The target is a DUF6984 family protein from Nitrospirillum amazonense.

Target sequence: MSERALSSKELLIIRKFAERLDPGKRQILIQDMENAVVESTRANGEVIKLRINGYARPSYHGQHSYSPGGVLLDADHTEIEVVLYADENDRLLELEFIRREEGDIIEPQWNTLRFLW

Starting minibinder: MRTFDDFDRELKGMTEEQREYMVELLAARVRKLQERLKNGDVDESDLSRAKENYNLAQALVKNVKNSKFRRIAAILIPILAILIILIIRHLRQ

The effect of every substitution is inferred from modelling, so structures and outcomes alike are computed, not measured.

Round 1 puts Gln18Phe, Tyr21Trp and Arg36Leu into the binder's second helix, and predicted binding is much weaker. No reliable complex emerges. Tryptophan lacks the hydroxyl that Tyr21 offers target Glu79, and leucine cannot replace Arg36's salt bridges to target Glu94 and Glu96, so either loss could contribute.

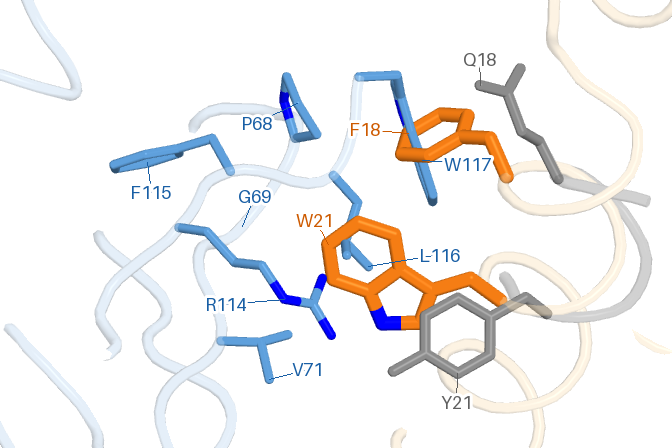
Tyr21Trp and Gln18Phe are overlaid on the parent pose near target Val71, Leu116 and Trp117, with old side chains gray, new ones orange and target residues blue. Only one of the repeated predictions is pictured each time, with dashes for its possible hydrogen bonds; the discussion ignores those that don't recur across predictions.

Round 2 combines Glu24Lys in helix 2 with Asp41His in the following loop, and ranks far higher. The binder shifts, and position 41 trades a salt bridge with target Lys49 for a backbone hydrogen bond to target Arg42. Position 24 goes from pairing with target Arg100 to facing it with a like charge, so the contacts explain the gain poorly. Both substitutions enter the parent sequence.

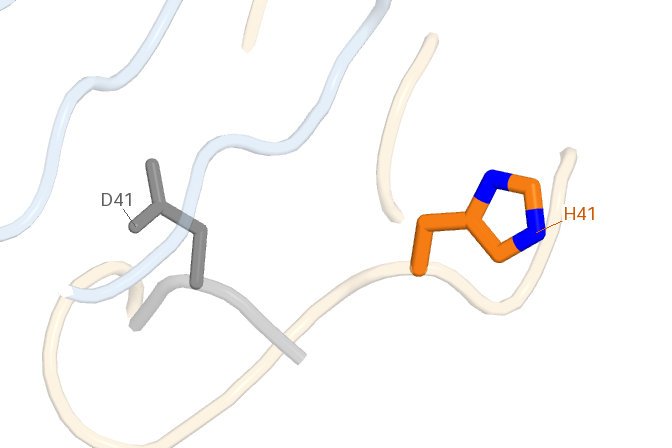
Asp41His is shown with the old binder overlaid on the new pose.

In round 3, Met14Tyr in a loop and Ser45Leu in helix 3 lower predicted affinity. Tyrosine rests against target Trp117 as methionine does. Leucine reaches target Leu93 and Glu94 but gives up serine's hydrogen bond to target Arg42, which may be worth more than the added packing.

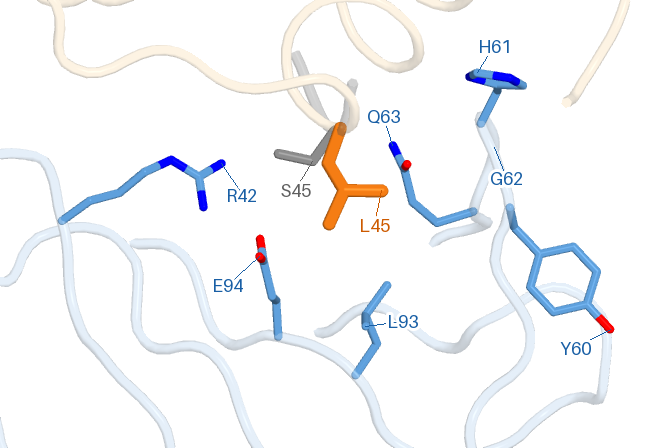
Ser45Leu is shown with target Arg42, Leu93 and Glu94.

Round 4 tries N-terminal Met1Tyr with Ser45Leu and Ser48Met in helix 3, and ranks far lower. Tyrosine adds packing against target His64 and Ser65. However, the serines' hydrogen bonds to target Arg42 and Tyr60 disappear, and neither replacement finds a lasting partner. Small polar groups seem to suit this face better.

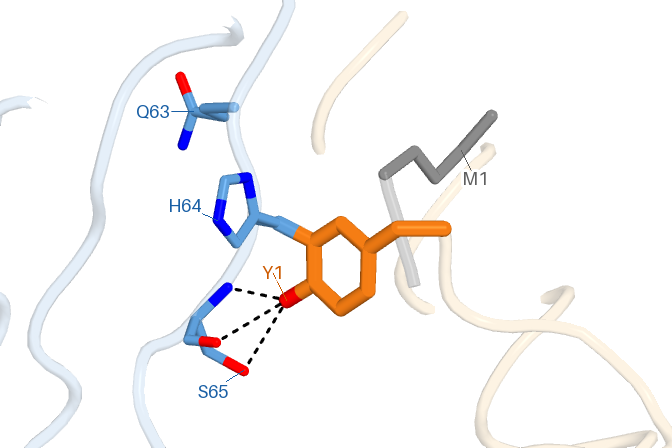
Met1Tyr is shown with target Gln63, His64 and Ser65.

Round 5 brings His41Tyr in the loop with Glu44Lys and Asp46Phe in helix 3, which are predicted to impair binding severely. The binder cannot be placed reliably. In the parent sequence, Glu44 lies against target Tyr60 and Asp46 pairs with target Arg42, so removing both acids plausibly spoils the fit to a basic patch.

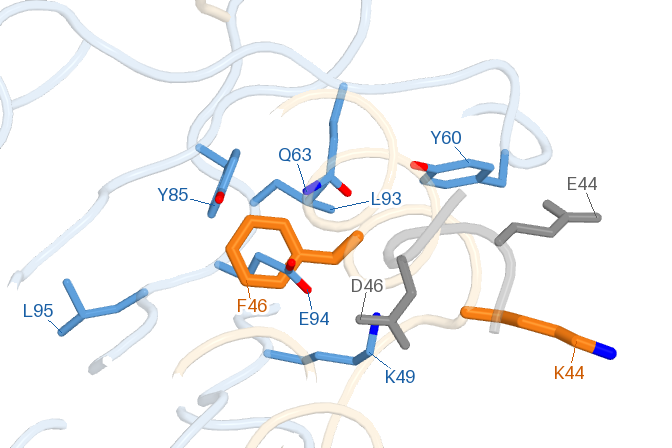
Asp46Phe and Glu44Lys are overlaid on the parent pose near target Lys49, Tyr60 and Tyr85.

With Tyr21Trp and Ser45Lys in round 6, predicted binding is much weaker. Tryptophan still packs against target Val71 and Leu116 but loses the hydrogen bond to target Glu79. Lysine trades serine's bond to target Arg42 for a salt bridge with target Glu94, while bringing positive charge near target Lys49.

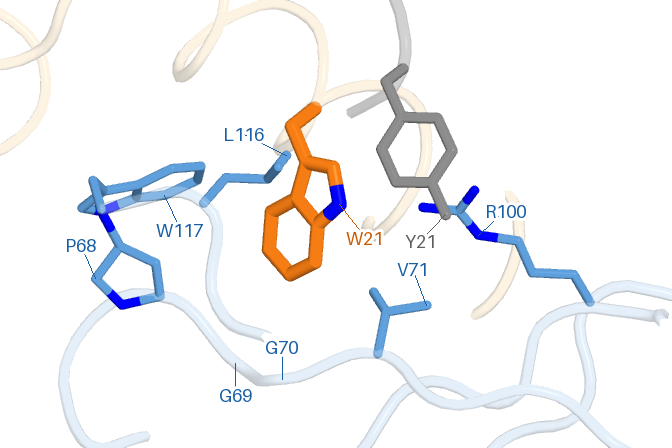
Tyr21Trp is shown with target Gly70, Val71, Leu116 and Trp117.

Round 7 joins Tyr21Trp to Asp43Gly in the loop and neighbouring Glu44Ile, and predicted affinity is far lower. The docking is too uncertain to read. Glycine removes Asp43's salt bridges to target Arg42 and Lys49. Tryptophan at 21 again accompanies a large drop, though it is never tested alone.

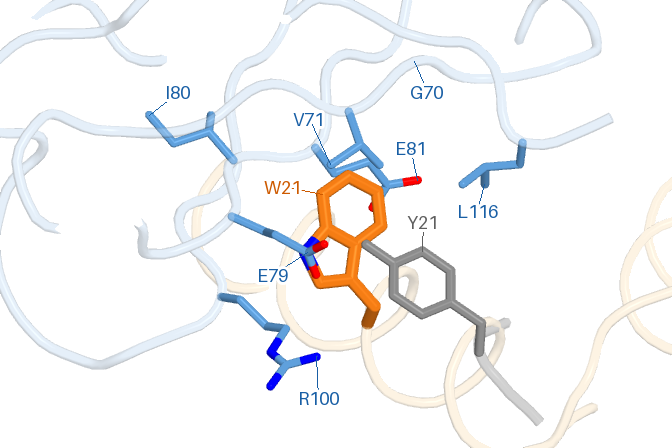
Tyr21Trp is overlaid on the parent pose near target Val71, Glu79 and Leu116.

Round 8, with Met14Gln, Arg31Glu in helix 2 and Glu52Ala in helix 3, ranks much lower. Glutamate cannot donate the hydrogen bonds Arg31 makes to the backbone of target Arg99, Arg100 and Glu101. Alanine loses Glu52's bonds to target Ser65, and Gln14 only grazes target Trp117. The binder shifts, probably because several anchors go together.

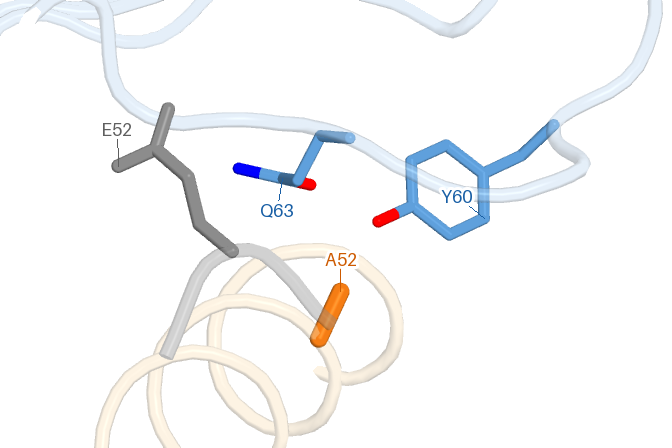
Glu52Ala is shown near target Tyr60 and Gln63, with the old binder overlaid on the new pose.

Glu10Ile in helix 1 and Glu52Arg make up round 9, where predicted binding is far weaker. No dependable binding mode appears. The two glutamates accept hydrogen bonds from target Ser67 and Ser65 respectively, a role neither new side chain can fill.

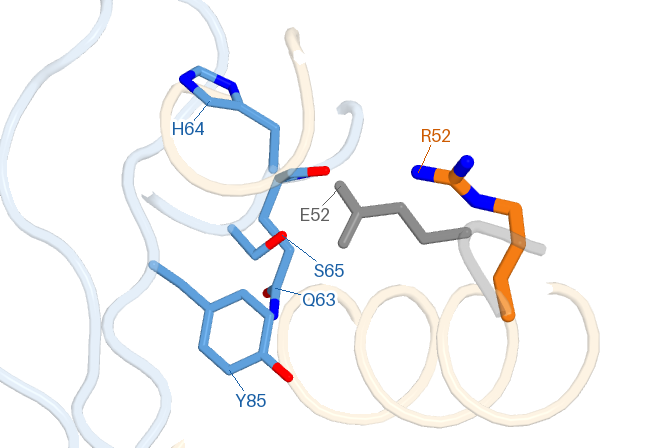
Glu52Arg is overlaid on the parent pose near target His64, Ser65 and Tyr85.

Round 10 pairs Leu25His in helix 2 with Glu44Trp, and predicted affinity is much lower. Leu25 normally rests on target Glu81 and Glu44 on target Tyr60. The rigid rings may fit poorly there, but without a trustworthy complex the cause stays open.

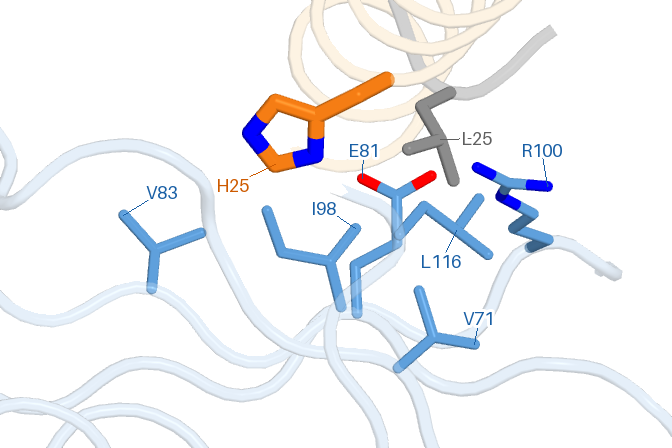
Leu25His is shown with target Val71, Glu81, Ile98 and Arg100.

Round 11 tests Lys24Glu with the loop substitutions Val42Pro and Asp43Asn, and ranks about level with the parent sequence, which is retained. Glu24 removes the like charge beside target Arg100 but hardly touches it. Asn43 gives up aspartate's salt bridges and His41 loses its backbone bond to target Arg42, so gains and losses may cancel.

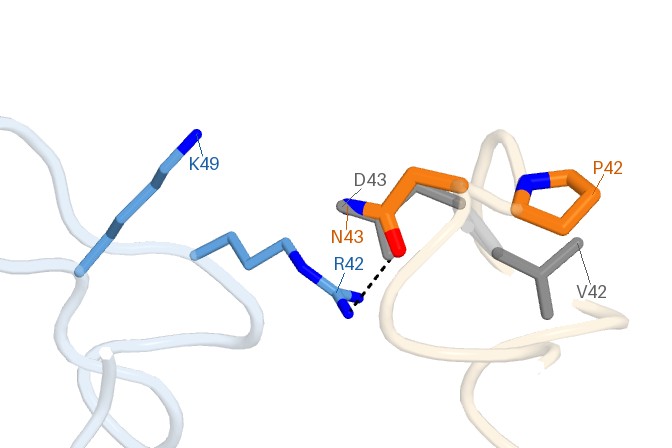
Asp43Asn and Val42Pro are shown with target Arg42 and Lys49.

In round 12, Lys24Glu, Asp43Asn and Arg92Asn in helix 4 are predicted to improve binding. Glu24 now forms a salt bridge with target Arg100, which also gains a hydrogen bond from binder Tyr21. Asn43 replaces its salt bridges with a hydrogen bond to target Arg42, while position 92 stays off the interface. The difference from round 11 could reflect keeping Val42 or an indirect effect of Asn92. All three substitutions join the parent sequence.

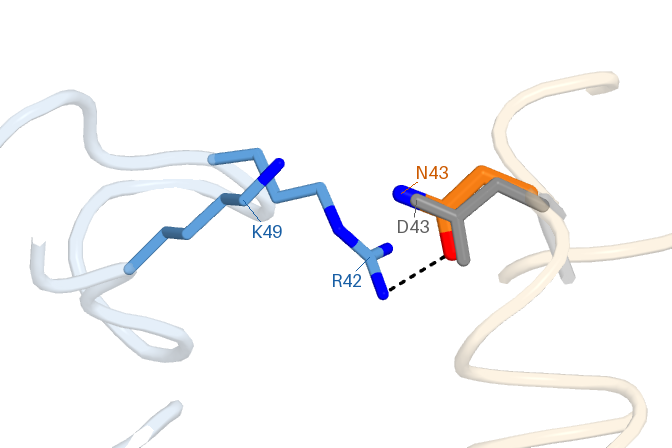
Asp43Asn is shown with target Arg42 and Lys49.

Round 13 introduces Met22Arg in helix 2, Val42Pro, and Asn63His in helix 3, leaving predicted binding essentially unchanged. Arginine lies against target Trp117 as methionine does, presumably using its long aliphatic stem. The other two positions have no lasting target contact, and none of the three is kept.

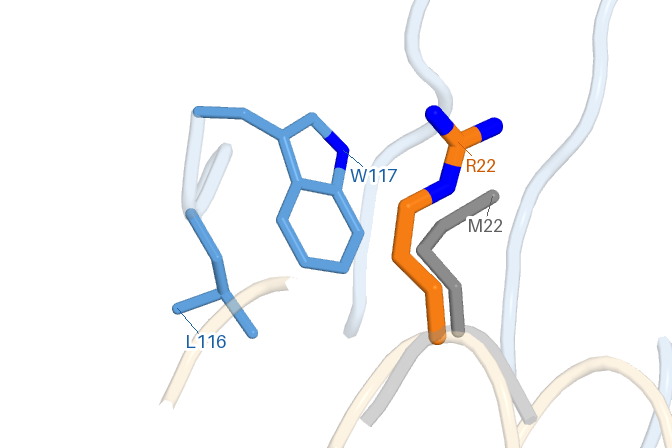
Met22Arg is shown with target Leu116 and Trp117.

His41Asp and Val42Pro, in round 14, rank lower. Asp41 finds no replacement for histidine's backbone bond to target Arg42, and binder Glu24 loses its salt bridge to target Arg100. Since Pro42 appears in two neutral rounds, aspartate is the likelier cause, though it is not isolated.

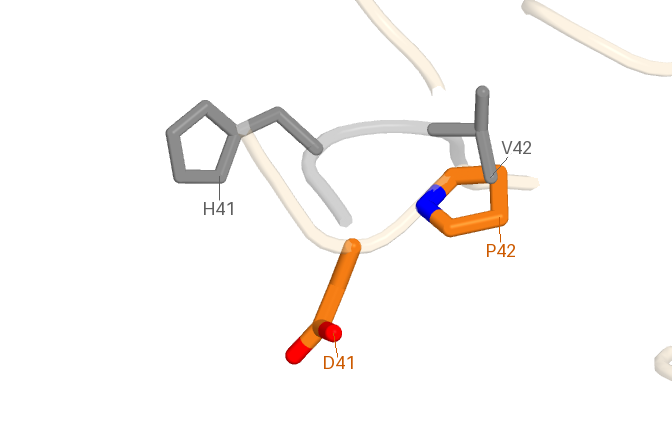
His41Asp and Val42Pro are shown in close-up.

Round 15 combines Met22Arg and His41Asp with Ser67Pro in helix 4, and predicted affinity is far lower. The complex is too uncertain to reveal new contacts. Binder Ser67 has no steady target partner, but proline could disturb its helix, adding to any cost at positions 22 and 41.

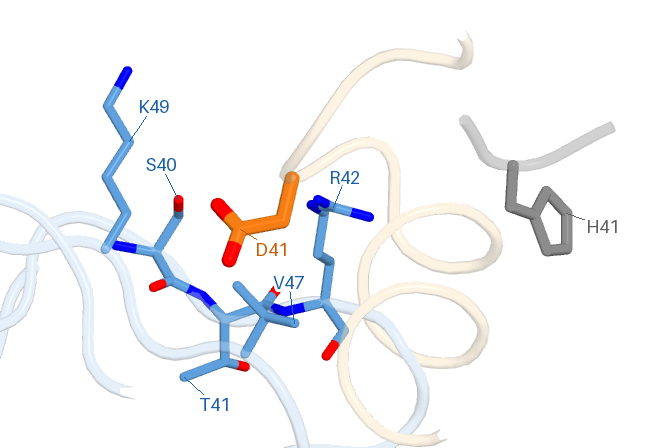
His41Asp is overlaid on the parent pose near target Arg42, Val47 and Lys49.

For round 16, Met22Arg, His41Asp and Val42Pro give much weaker predicted binding. Arg22 still meets target Trp117 and Asp41 gains a salt bridge to target Arg42, yet binder Arg2, Glu10 and Tyr21 lose hydrogen bonds to target Ser65, Ser67 and Arg100. Only Met22Arg separates this from round 14, so its tolerance apparently depends on the surrounding sequence.

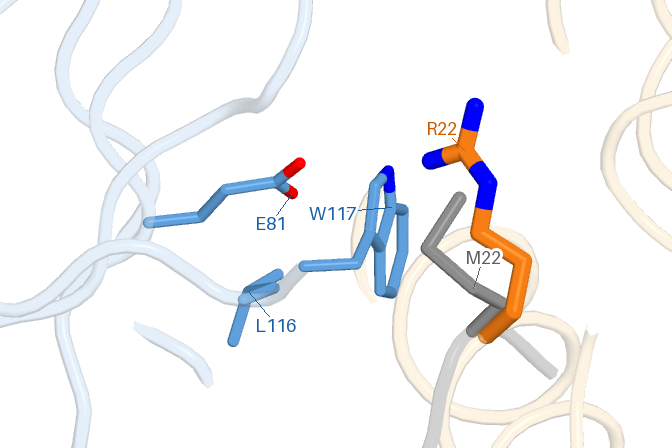
Met22Arg is shown with target Glu81, Leu116 and Trp117.

Round 17 makes N-terminal Arg2Glu, Gln18Ala and Glu52Gln, and ranks far lower, with no reliable placement. Gln18 only brushes the target, whereas Arg2 and Glu52 both hydrogen-bond to target Ser65. Changing both partners of that serine is a plausible cause.

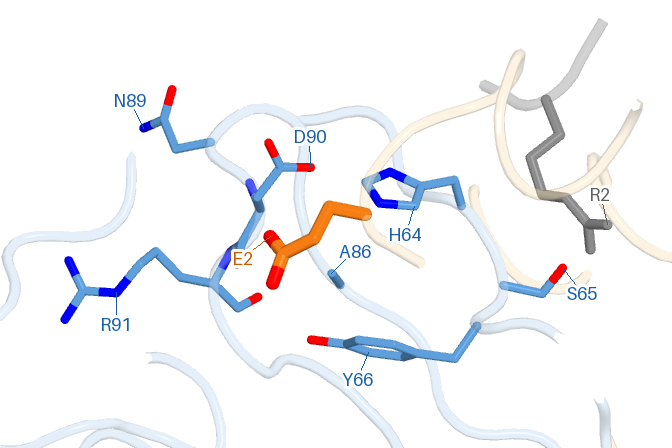
Arg2Glu is overlaid on the parent pose near target His64, Ser65 and Tyr66.

Round 18 applies Met14Gln, Gln18Ala and Glu52Phe, which are predicted to impair binding greatly. Gln14 still touches target Trp117, but Ala18 and Phe52 make no lasting contact. Glu52's bonds to target Ser65 vanish, as do two of binder Arg31's bonds to the target backbone, suggesting a broader loosening.

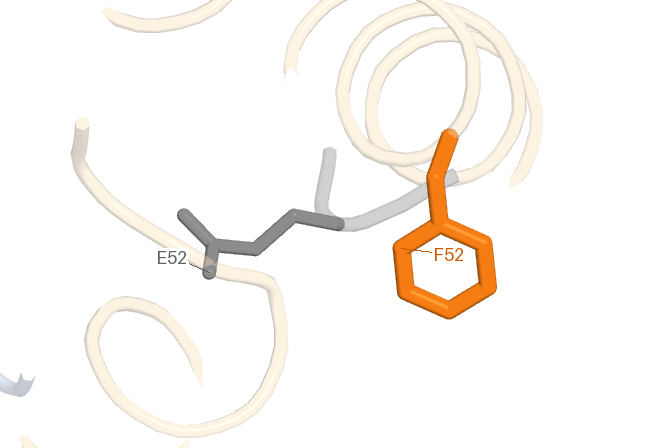
Glu52Phe is shown with the old binder overlaid on the new pose.

The best design comes from round 12. It differs from the start by Asp41His, Asp43Asn and Arg92Asn, ranks far higher, and has a confidently predicted interface.

Final sequence: MRTFDDFDRELKGMTEEQREYMVELLAARVRKLQERLKNGHVNESDLSRAKENYNLAQALVKNVKNSKFRRIAAILIPILAILIILIIRHLNQ

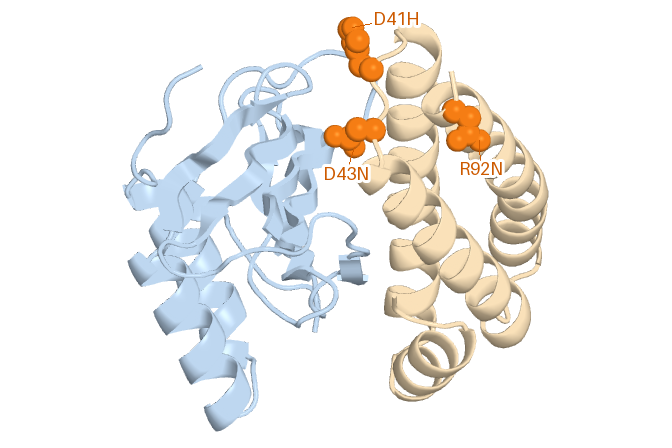
The final complex shows the target in pale blue and the binder in pale orange, with side chains that differ from the start as orange spheres.

For this target, the predictions favor a largely polar interface, although grouped substitutions leave individual contributions uncertain. On binder helix 2, they favor Tyr21 for both packing and hydrogen bonding to target Glu79, Glu24 opposite target Arg100, and Arg31 donating to the nearby target backbone. Binder Arg29, Arg36 and Arg49 complement target Glu81, Glu94 and Glu96, while Met14 and Met22 supply flexible nonpolar cover for target Trp117.

Around target Arg42, the favored binder residues are polar or acidic: His41, Asn43, Ser45 and Asp46. The target's Ser65 and Ser67 loop suits hydrogen-bonding partners at binder positions 2, 10 and 52, especially glutamate at 52. Every variant that replaces Glu52, puts tryptophan at 21, enlarges Ser45 or restores aspartate at 41 ranks lower. More generally, the predictions argue against trading these directed polar contacts for hydrophobic bulk.